The target is the diversity-generating retroelement protein Avd from Chloroflexota.

Target sequence: MQESPIFTRTYDLLRWLLAATRKFPREQRFVLAARVQDAAFDVQAAITAAAQDRSHTAEHLVAADVALALLRKHLLLCHDMALLSADQYRHASELTAEVGRLLGTWRKRAGGES

Starting minibinder sequence: MIEEIIEEIEKALEEDDPEAIAEFIEEFIENGKVEIVAEILIKNGFKSPEEFLELLKELVEDYEDDPEYFTRLAKKFLQFLLLILKNNQ

Structure prediction before any mutation:
């Protein structure tokens, strides 16, 4: 109860991304760094809303899924542009995958399908 | 009191002046507000209050380098903090 795994994993993802994007060149601050940061905060906001706004939990979880998908796309572009190393991209992928698995489990519970 | 901190953050989010936002964050650190919200931080995924404190110090460092970038990122972080504090009520 103290910490749901999805909140902890999403925080881990966000914290790591903040550190990684701080090392981006200055010209990326309002471009790819911002896009990665925004998408990560959007995932966090959506899962928080899903817990708080219980009458719309399923809708908020869809929003979280969309934000996570966009985050993955931005991270791939960061890797393609050499803003993230191969090791960094693999680590970011592991973090987003774990959040995605937990999000999927929550969506099943919210949908009543499990 | 958490309600007072919520109101302070809401006022800070209305600021357009990077210096005012940086001063708010510095005062948040210096006035022990991290310790006040520590339990809520841990419930919302932080490993420790010290980790959150380090994040805030890193944000303040961005102010000196690039105030506009700092302002954008700081407001994102303050919006997140506001959300988890309100969710605790």
């Amino acid at each position: 109860m103290q910490e749901s795994p999805i909140f902890t994993r999403t925080y881990d993802l966000l914290r790591w991304l903040l550190a990684a994007t701080r090392k981006f060149p200055r010209e990326q601050r309002f471009v790819l760094a911002a896009r990665v940061q925004d998408a990560a905060f959007d995932v966090q906001a959506a899962i928080t809303a899903a817990a708080q706004d219980r009458s719309h939990t399923a809708e908020h979880l869809v929003a979280a899924d969309v934000a996570l998908a966009l985050l993955r796309k931005h991270l791939l572009l960061c890797h393609d542009m050499a803003l993230l190393s191969a090791d960094q991209y693999r680590h970011a992928s592991e973090l987003t995958a774990e959040v995605g698995r937990l999000l999927g489990t929550w969506r099943k519970r919210a949908g009543g399908e499990s | 009191m958490i309600e007072e901190i919520i109101e302070e953050i809401e006022k800070a989010l209305e600021e357009d002046d990077p210096e005012a936002i940086a001063e708010f964050i510095e005062e948040f650190i210096e006035n022990g507000k991290v310790e006040i919200v520590a339990e809520i931080l841990i419930k919302n995924g932080f490993k420790s209050p010290e980790e959150f404190l380090e994040l805030l110090k890193e944000l303040v460092e961005d102010y000196e380098d690039d105030p506009e970038y700092f302002t954008r990122l700081a407001k994102k972080f303050l919006q997140f903090l506001l959300l988890i504090l309100k969710n605790n009520q």

Every structure and binding outcome described here is computed rather than measured.

Round 1 grafts E51->N, L55->F and L73->D onto the starting design, which greatly loosens its predicted grip on the target. Beforehand, binder E51 and L55 in helix 4 rest against target Y11, with L55 also reaching target R15, while L73 in helix 5 lies against target Q37. The variant cannot be placed reliably, so its contacts are unknown. Burying a charged aspartate in place of leucine is one plausible cost. The starting design remains the current lead.

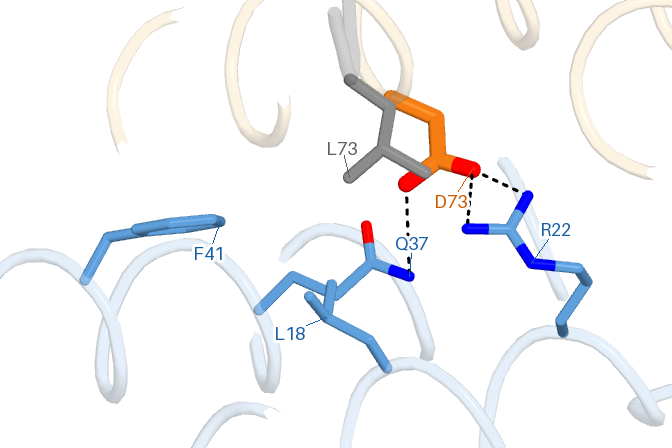
L73->D near target L18, R22, Q37 and F41, with the old side chain gray, the new one orange and target residues blue. Throughout, dashed lines are the polar contacts of just the one model drawn; some don't hold up in repeat predictions, and the text doesn't count them.

Round 2 sets the E58->D, Y69->P variant against the current lead: the variant is predicted to bind far more weakly. In the lead, binder E58 forms a salt bridge with target R15 and a backbone hydrogen bond with R22. Binder Y69 leans on target R29 and F30 and hydrogen-bonds to Q37. Again, no trustworthy complex emerges. Proline lacks a backbone amide hydrogen and may disrupt helix 5.

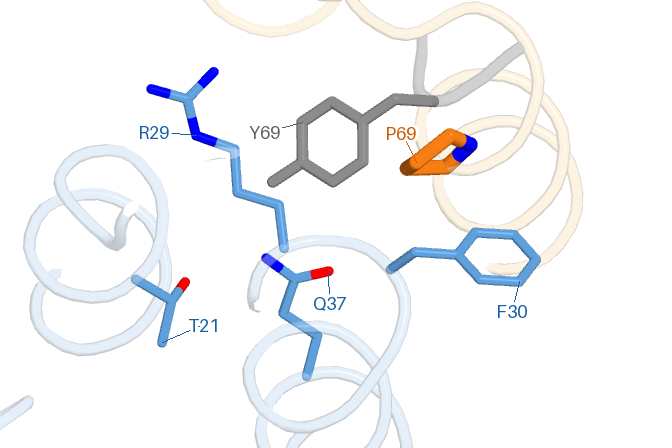
Y69->P near target T21, R29, F30 and Q37.

In round 3, the variant carrying E58->D, L59->V and Y69->A is expected to associate less readily than the current lead. Binder D58 pairs with target R22 instead of R15, and V59 loses leucine's faint contact with R22. Binder A69 only grazes target R29 and F30 and cannot hydrogen-bond to Q37. Shortening these side chains probably leaves the interface less well filled.

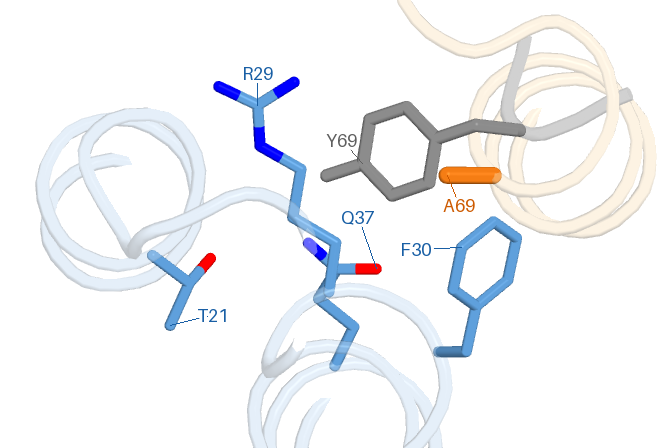
Y69->A beside target T21, R29, F30 and Q37.

With S48->H, R72->H and N87->K in round 4, the binder is predicted to grip the target far better. In the binder's loop before helix 4, H48 lies against target R15, where serine had no lasting contact. In helix 5, H72 hydrogen-bonds to target D38, replacing arginine's salt bridge, and K87 leaves target T48 to pair with E3. The binder also shifts, bringing its F52 against target Y11 and L14. The credit cannot be divided here, and all three mutations enter the current lead.

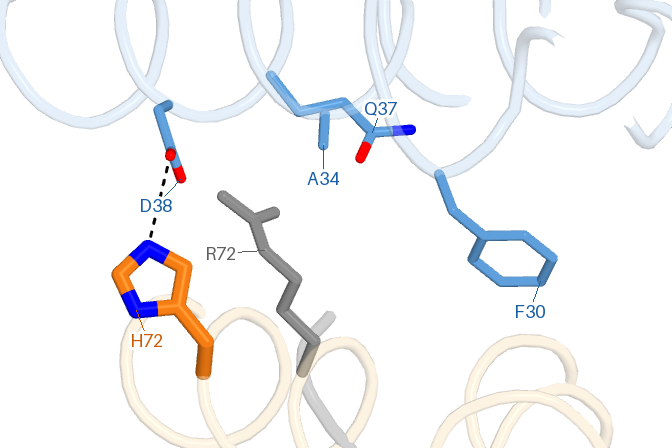
R72->H among target F30, A34, Q37 and D38.

In round 5, the computed binding of the H48->S, F77->L, K87->N variant falls far below that of the current lead. The reversions remove the contacts of binder H48 with target R15 and of K87 with target E3. In helix 5, binder L77 keeps phenylalanine's contact with target F41 but misses L18. The binder moves, and its F52 leaves target Y11. Undoing much of round 4 probably contributes.

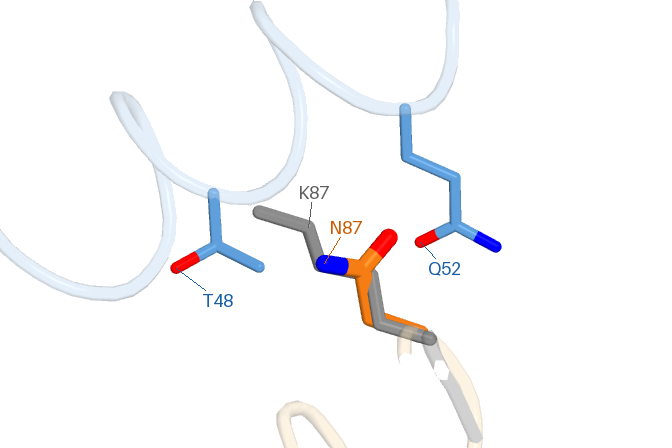
K87->N near target T48 and Q52, with the old binder overlaid on the new pose.

Round 6 introduces F46->L alone, which sharply loosens the predicted grip. The binder's loop residue F46 touches target E3, T8 and Y11, whereas leucine here reaches only Y11. Farther away, binder F77 loses contact with target F41 as binder F80 gains it. In this background, the smaller side chain seems to cover its patch poorly, and the lead keeps phenylalanine.

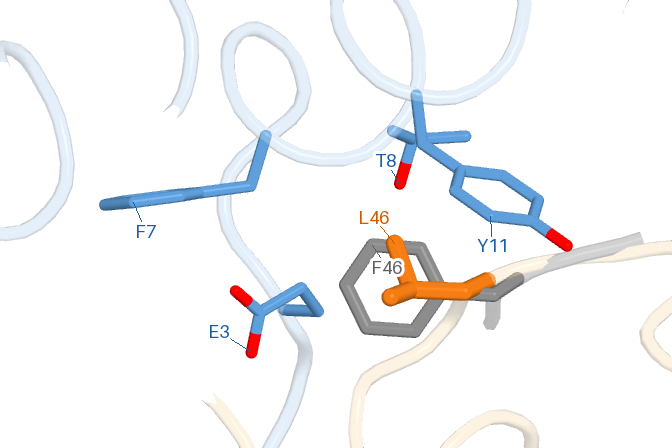
F46->L beside target E3, F7, T8 and Y11.

Round 7 compares K87->V with the current lead: predicted binding is weaker. Near the end of binder helix 5, lysine forms a salt bridge with target E3, while valine merely brushes target Q52. This single mutation suggests that a long, positive side chain is useful here.

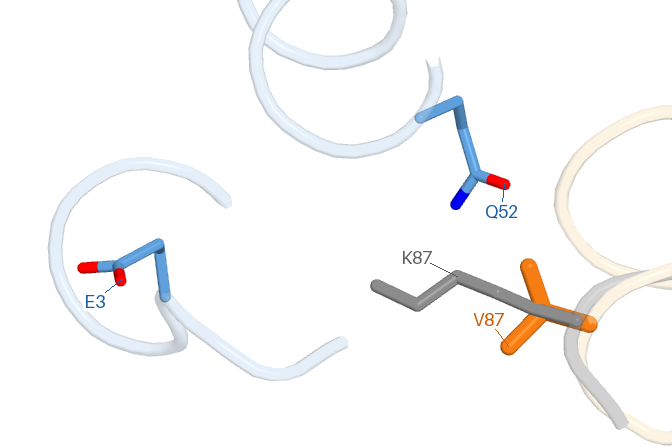
K87->V with target E3 and Q52.

The H48->G variant of round 8 is modelled to associate much less readily than the current lead. Glycine gives up the contact with target R15, and the binder shifts. Its K47 loses a backbone hydrogen bond with target Y11, and its F52 leaves target Y11 and L14. Histidine may therefore help seat the whole loop and the neighboring helix.

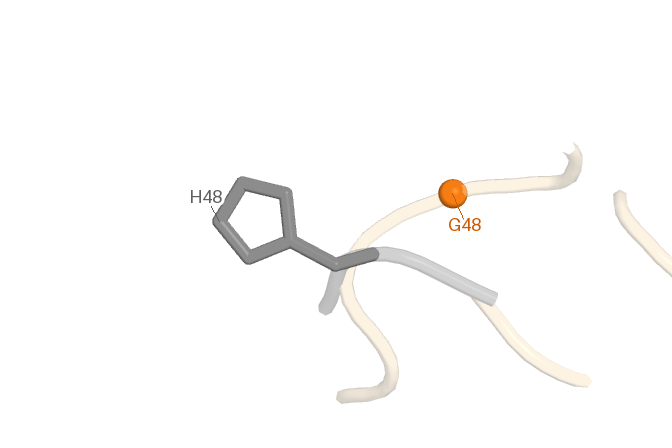
H48->G, with the old binder overlaid on the new pose and no target residue near enough to draw.

With H48->Y, Y69->F and F77->Y in round 9, the predicted grip is far worse. Binder Y48 still meets target R15. Binder F69, lacking a hydroxyl, loses the hydrogen bond to target Q37 and moves from F30 toward R35 and D38. Binder Y77 takes over bonding to target Q37 but leaves L18. The placement of hydroxyl groups may matter even when the rings are retained, although no single mutation can be blamed.

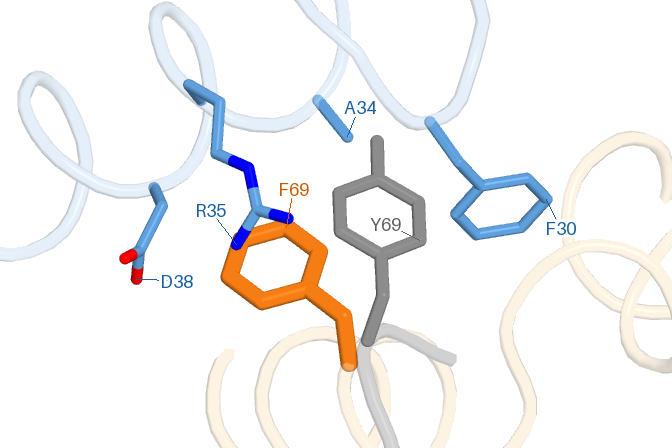
Y69->F near target F30, A34, R35 and D38, with the old binder overlaid on the new pose.

In round 10, the E58->I, L83->F variant underperforms the current lead in predicted binding. Binder I58 still touches target R22 but loses glutamate's salt bridge and backbone hydrogen bond. In helix 5, F83 settles against target F7, T48 and Q52, where leucine made only glancing contact. The added packing may not repay the lost polar interactions.

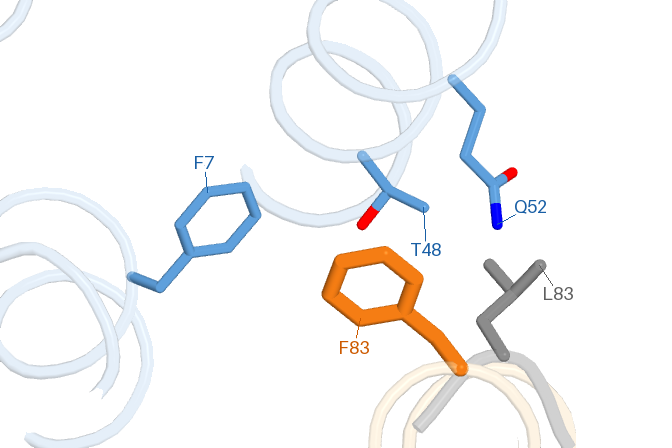
L83->F beside target F7, T48 and Q52.

Round 11 places D62->M on the current lead, greatly loosening its modelled grip. The aspartate in binder helix 4 forms a salt bridge with target R22, which neutral methionine hardly reaches. Binder D65 and D66 gain salt bridges to target R29 without rescuing the variant, suggesting that negative charge matters at position 62 in particular.

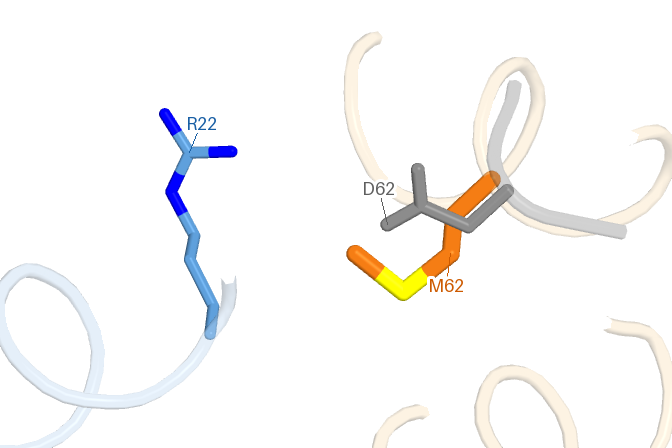
D62->M near target R22, with the old binder overlaid on the new pose.

Round 12 sets L55->I with F77->M against the current lead: the variant is predicted to bind more tightly. Both positions keep their partners, target L18 and A19 for binder I55 and target L18 and F41 for M77. Nearby, binder L73 gains contact with target L18. Branched isoleucine and flexible methionine may fit this hydrophobic surface better, though the contacts offer no clear explanation. Both mutations are carried forward.

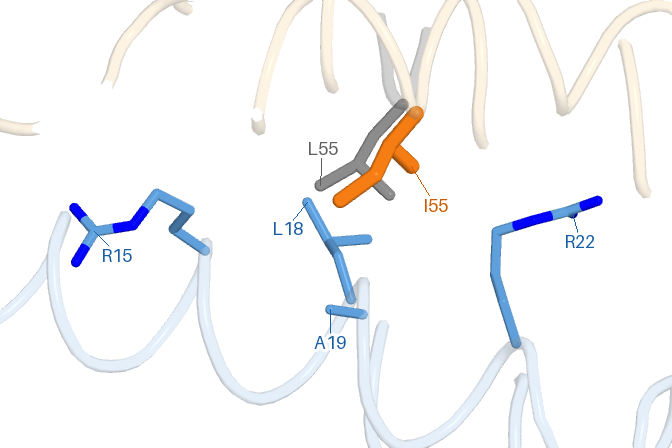
L55->I among target R15, L18, A19 and R22.

In round 13, the F46->I, M77->A, K87->N variant is expected to associate far less readily than the current lead. Binder I46 keeps target Y11 but loses T8. Binder A77 leaves target L18 and scarcely reaches F41, probably opening a hydrophobic gap. Binder N87 meets target T48 and Q52. Lysine had no stable contact in this lead's model, so a lost salt bridge there cannot explain the drop.

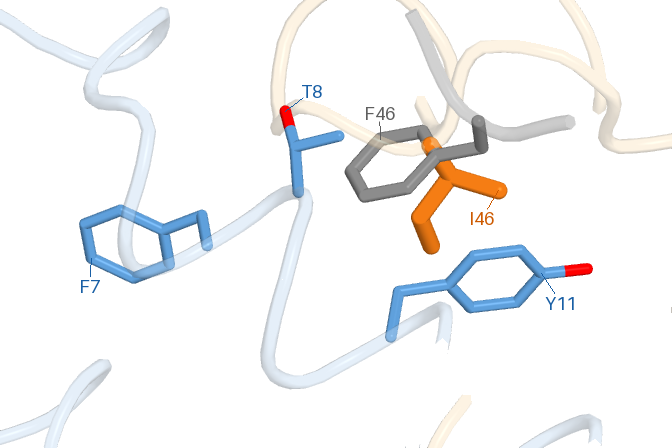
F46->I beside target F7, T8 and Y11.

With F52->D and L59->R in round 14, the computed grip is much worse. In binder helix 4, F52 lay against target Y11 and L18. Aspartate hydrogen-bonds to Y11 and touches R15 but abandons L18, and the binder shifts. Binder R59 puts a positive charge beside target R22, which leucine only skimmed. Lost hydrophobic contact and charge repulsion are both likely costs.

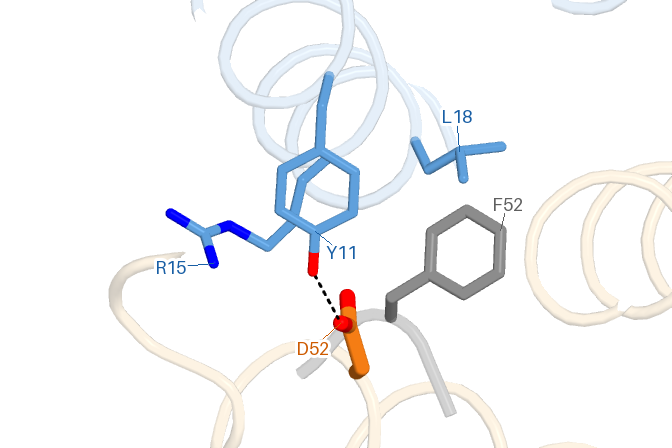
F52->D near target Y11, R15 and L18.

In round 15, predicted binding of the N44->L, F52->M, H72->R variant falls short of the current lead. In binder helix 3, L44 turns a faint contact with target E3 into a hydrogen bond between backbones. Binder M52 retains target Y11 and L18 and adds R15, while R72 restores the salt bridge to target D38. These look harmless locally, so the cost may lie elsewhere: binder Y69 loses its hydrogen bond to target Q37, and M77 leaves target L18.

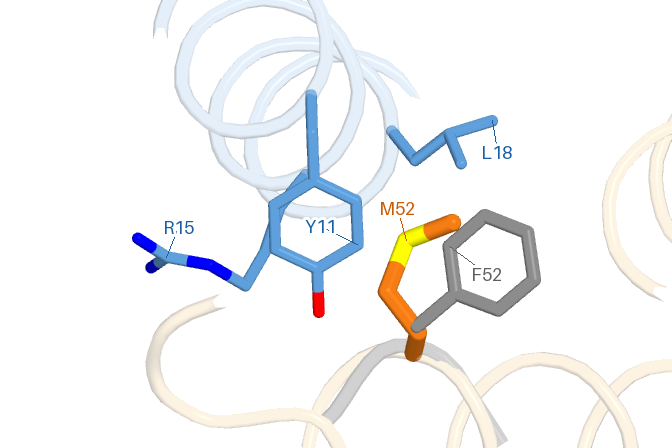
F52->M near target Y11, R15 and L18.

Round 16 grafts F46->L onto the current lead, improving its predicted grip. Leucine keeps phenylalanine's contacts with target T8 and Y11 and adds F7. Binder F80 and L83 also close in on target F7, and binder D62 gains a salt bridge to target R29. The same mutation was strongly disfavored in round 6, before I55 and M77 were present. Those residues may seat the binder so that leucine fits, which shows why a rejected mutation can merit retesting. L46 is kept.

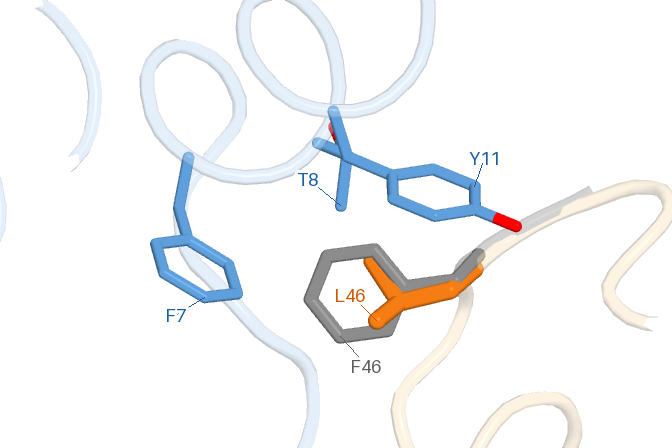
F46->L beside target F7, T8 and Y11.

Round 17 compares F52->I, D62->N and D65->R with the current lead: the variant is predicted to bind far more weakly. Binder I52 trades target L18 for R15. Neutral N62 loses the binder's salt bridges to target R22 and R29. At the end of helix 4, R65 gives up aspartate's salt bridge with target R26 and brings positive charge near R29. This arginine-rich patch appears to need acidic partners.

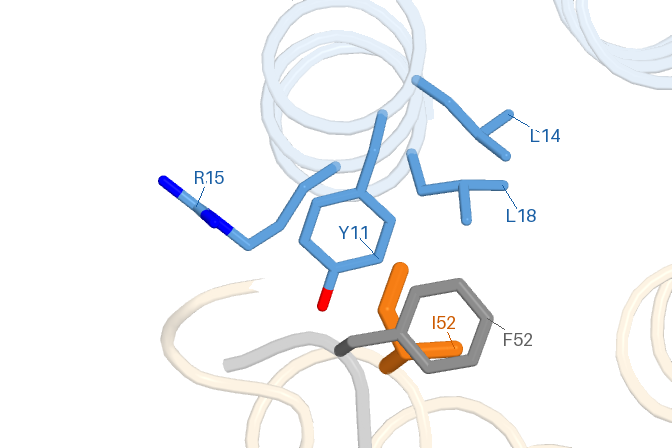
F52->I among target Y11, L14, R15 and L18.

In round 18, the K47->I, L59->E, L83->H variant is modelled to associate less readily than the current lead. Binder I47 preserves the backbone hydrogen bonds with target Y11 and R15 while removing a like charge near R9, and E59 gains a salt bridge to target R22. However, binder H83 loses leucine's contacts with target F7 and T48, and D62 parts from target R29. These losses may outweigh the apparent electrostatic gains.

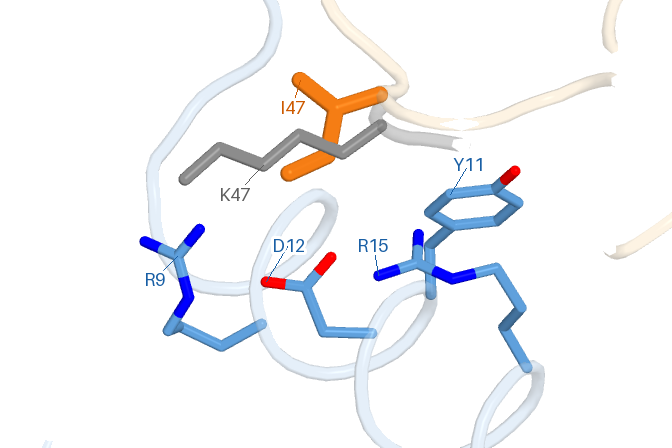
K47->I near target R9, Y11, D12 and R15.

The best design overall comes from round 16 and carries F46->L, S48->H, L55->I, R72->H, F77->M and N87->K. It is predicted to bind far better than the starting design, with a confidently modelled interface.

Final sequence: MIEEIIEEIEKALEEDDPEAIAEFIEEFIENGKVEIVAEILIKNGLKHPEEFLEILKELVEDYEDDPEYFTHLAKKMLQFLLLILKKNQ

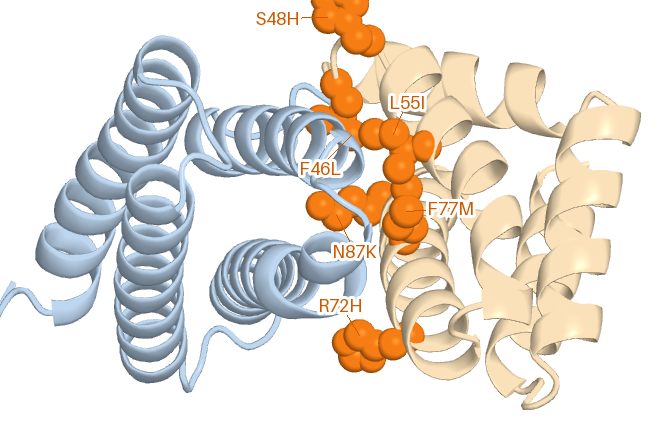
The whole final complex, with the target pale blue, the binder pale orange and side chains that differ from the start as orange spheres.

Against this target, the predictions favor a well-fitted hydrophobic surface flanked by complementary charges. Binder F52 and I55 cover the region of target Y11, L18 and A19, binder L73 and M77 meet target F41, and binder L46, F80, L83 and I84 gather around target F7. Fit seems to count for more than size, since leucine at 46 is favored only alongside I55 and M77. Acidic binder residues at 58, 65 and especially 62 suit target R22, R26 and R29, while lysine at 87 can pair with target E3. The favored designs also keep binder H48 against target R15, Y69 hydrogen-bonded to target Q37, and H72 to target D38.

The predictions disfavor stripping the side chain from binder position 48 or the charge from 62 or 87. With less certainty, because the mutations came in groups, they also discourage aspartate at 52 or 73, proline at 69, alanine at 69 or 77, histidine at 83, and positive charge at 59 or 65 facing the target's arginines.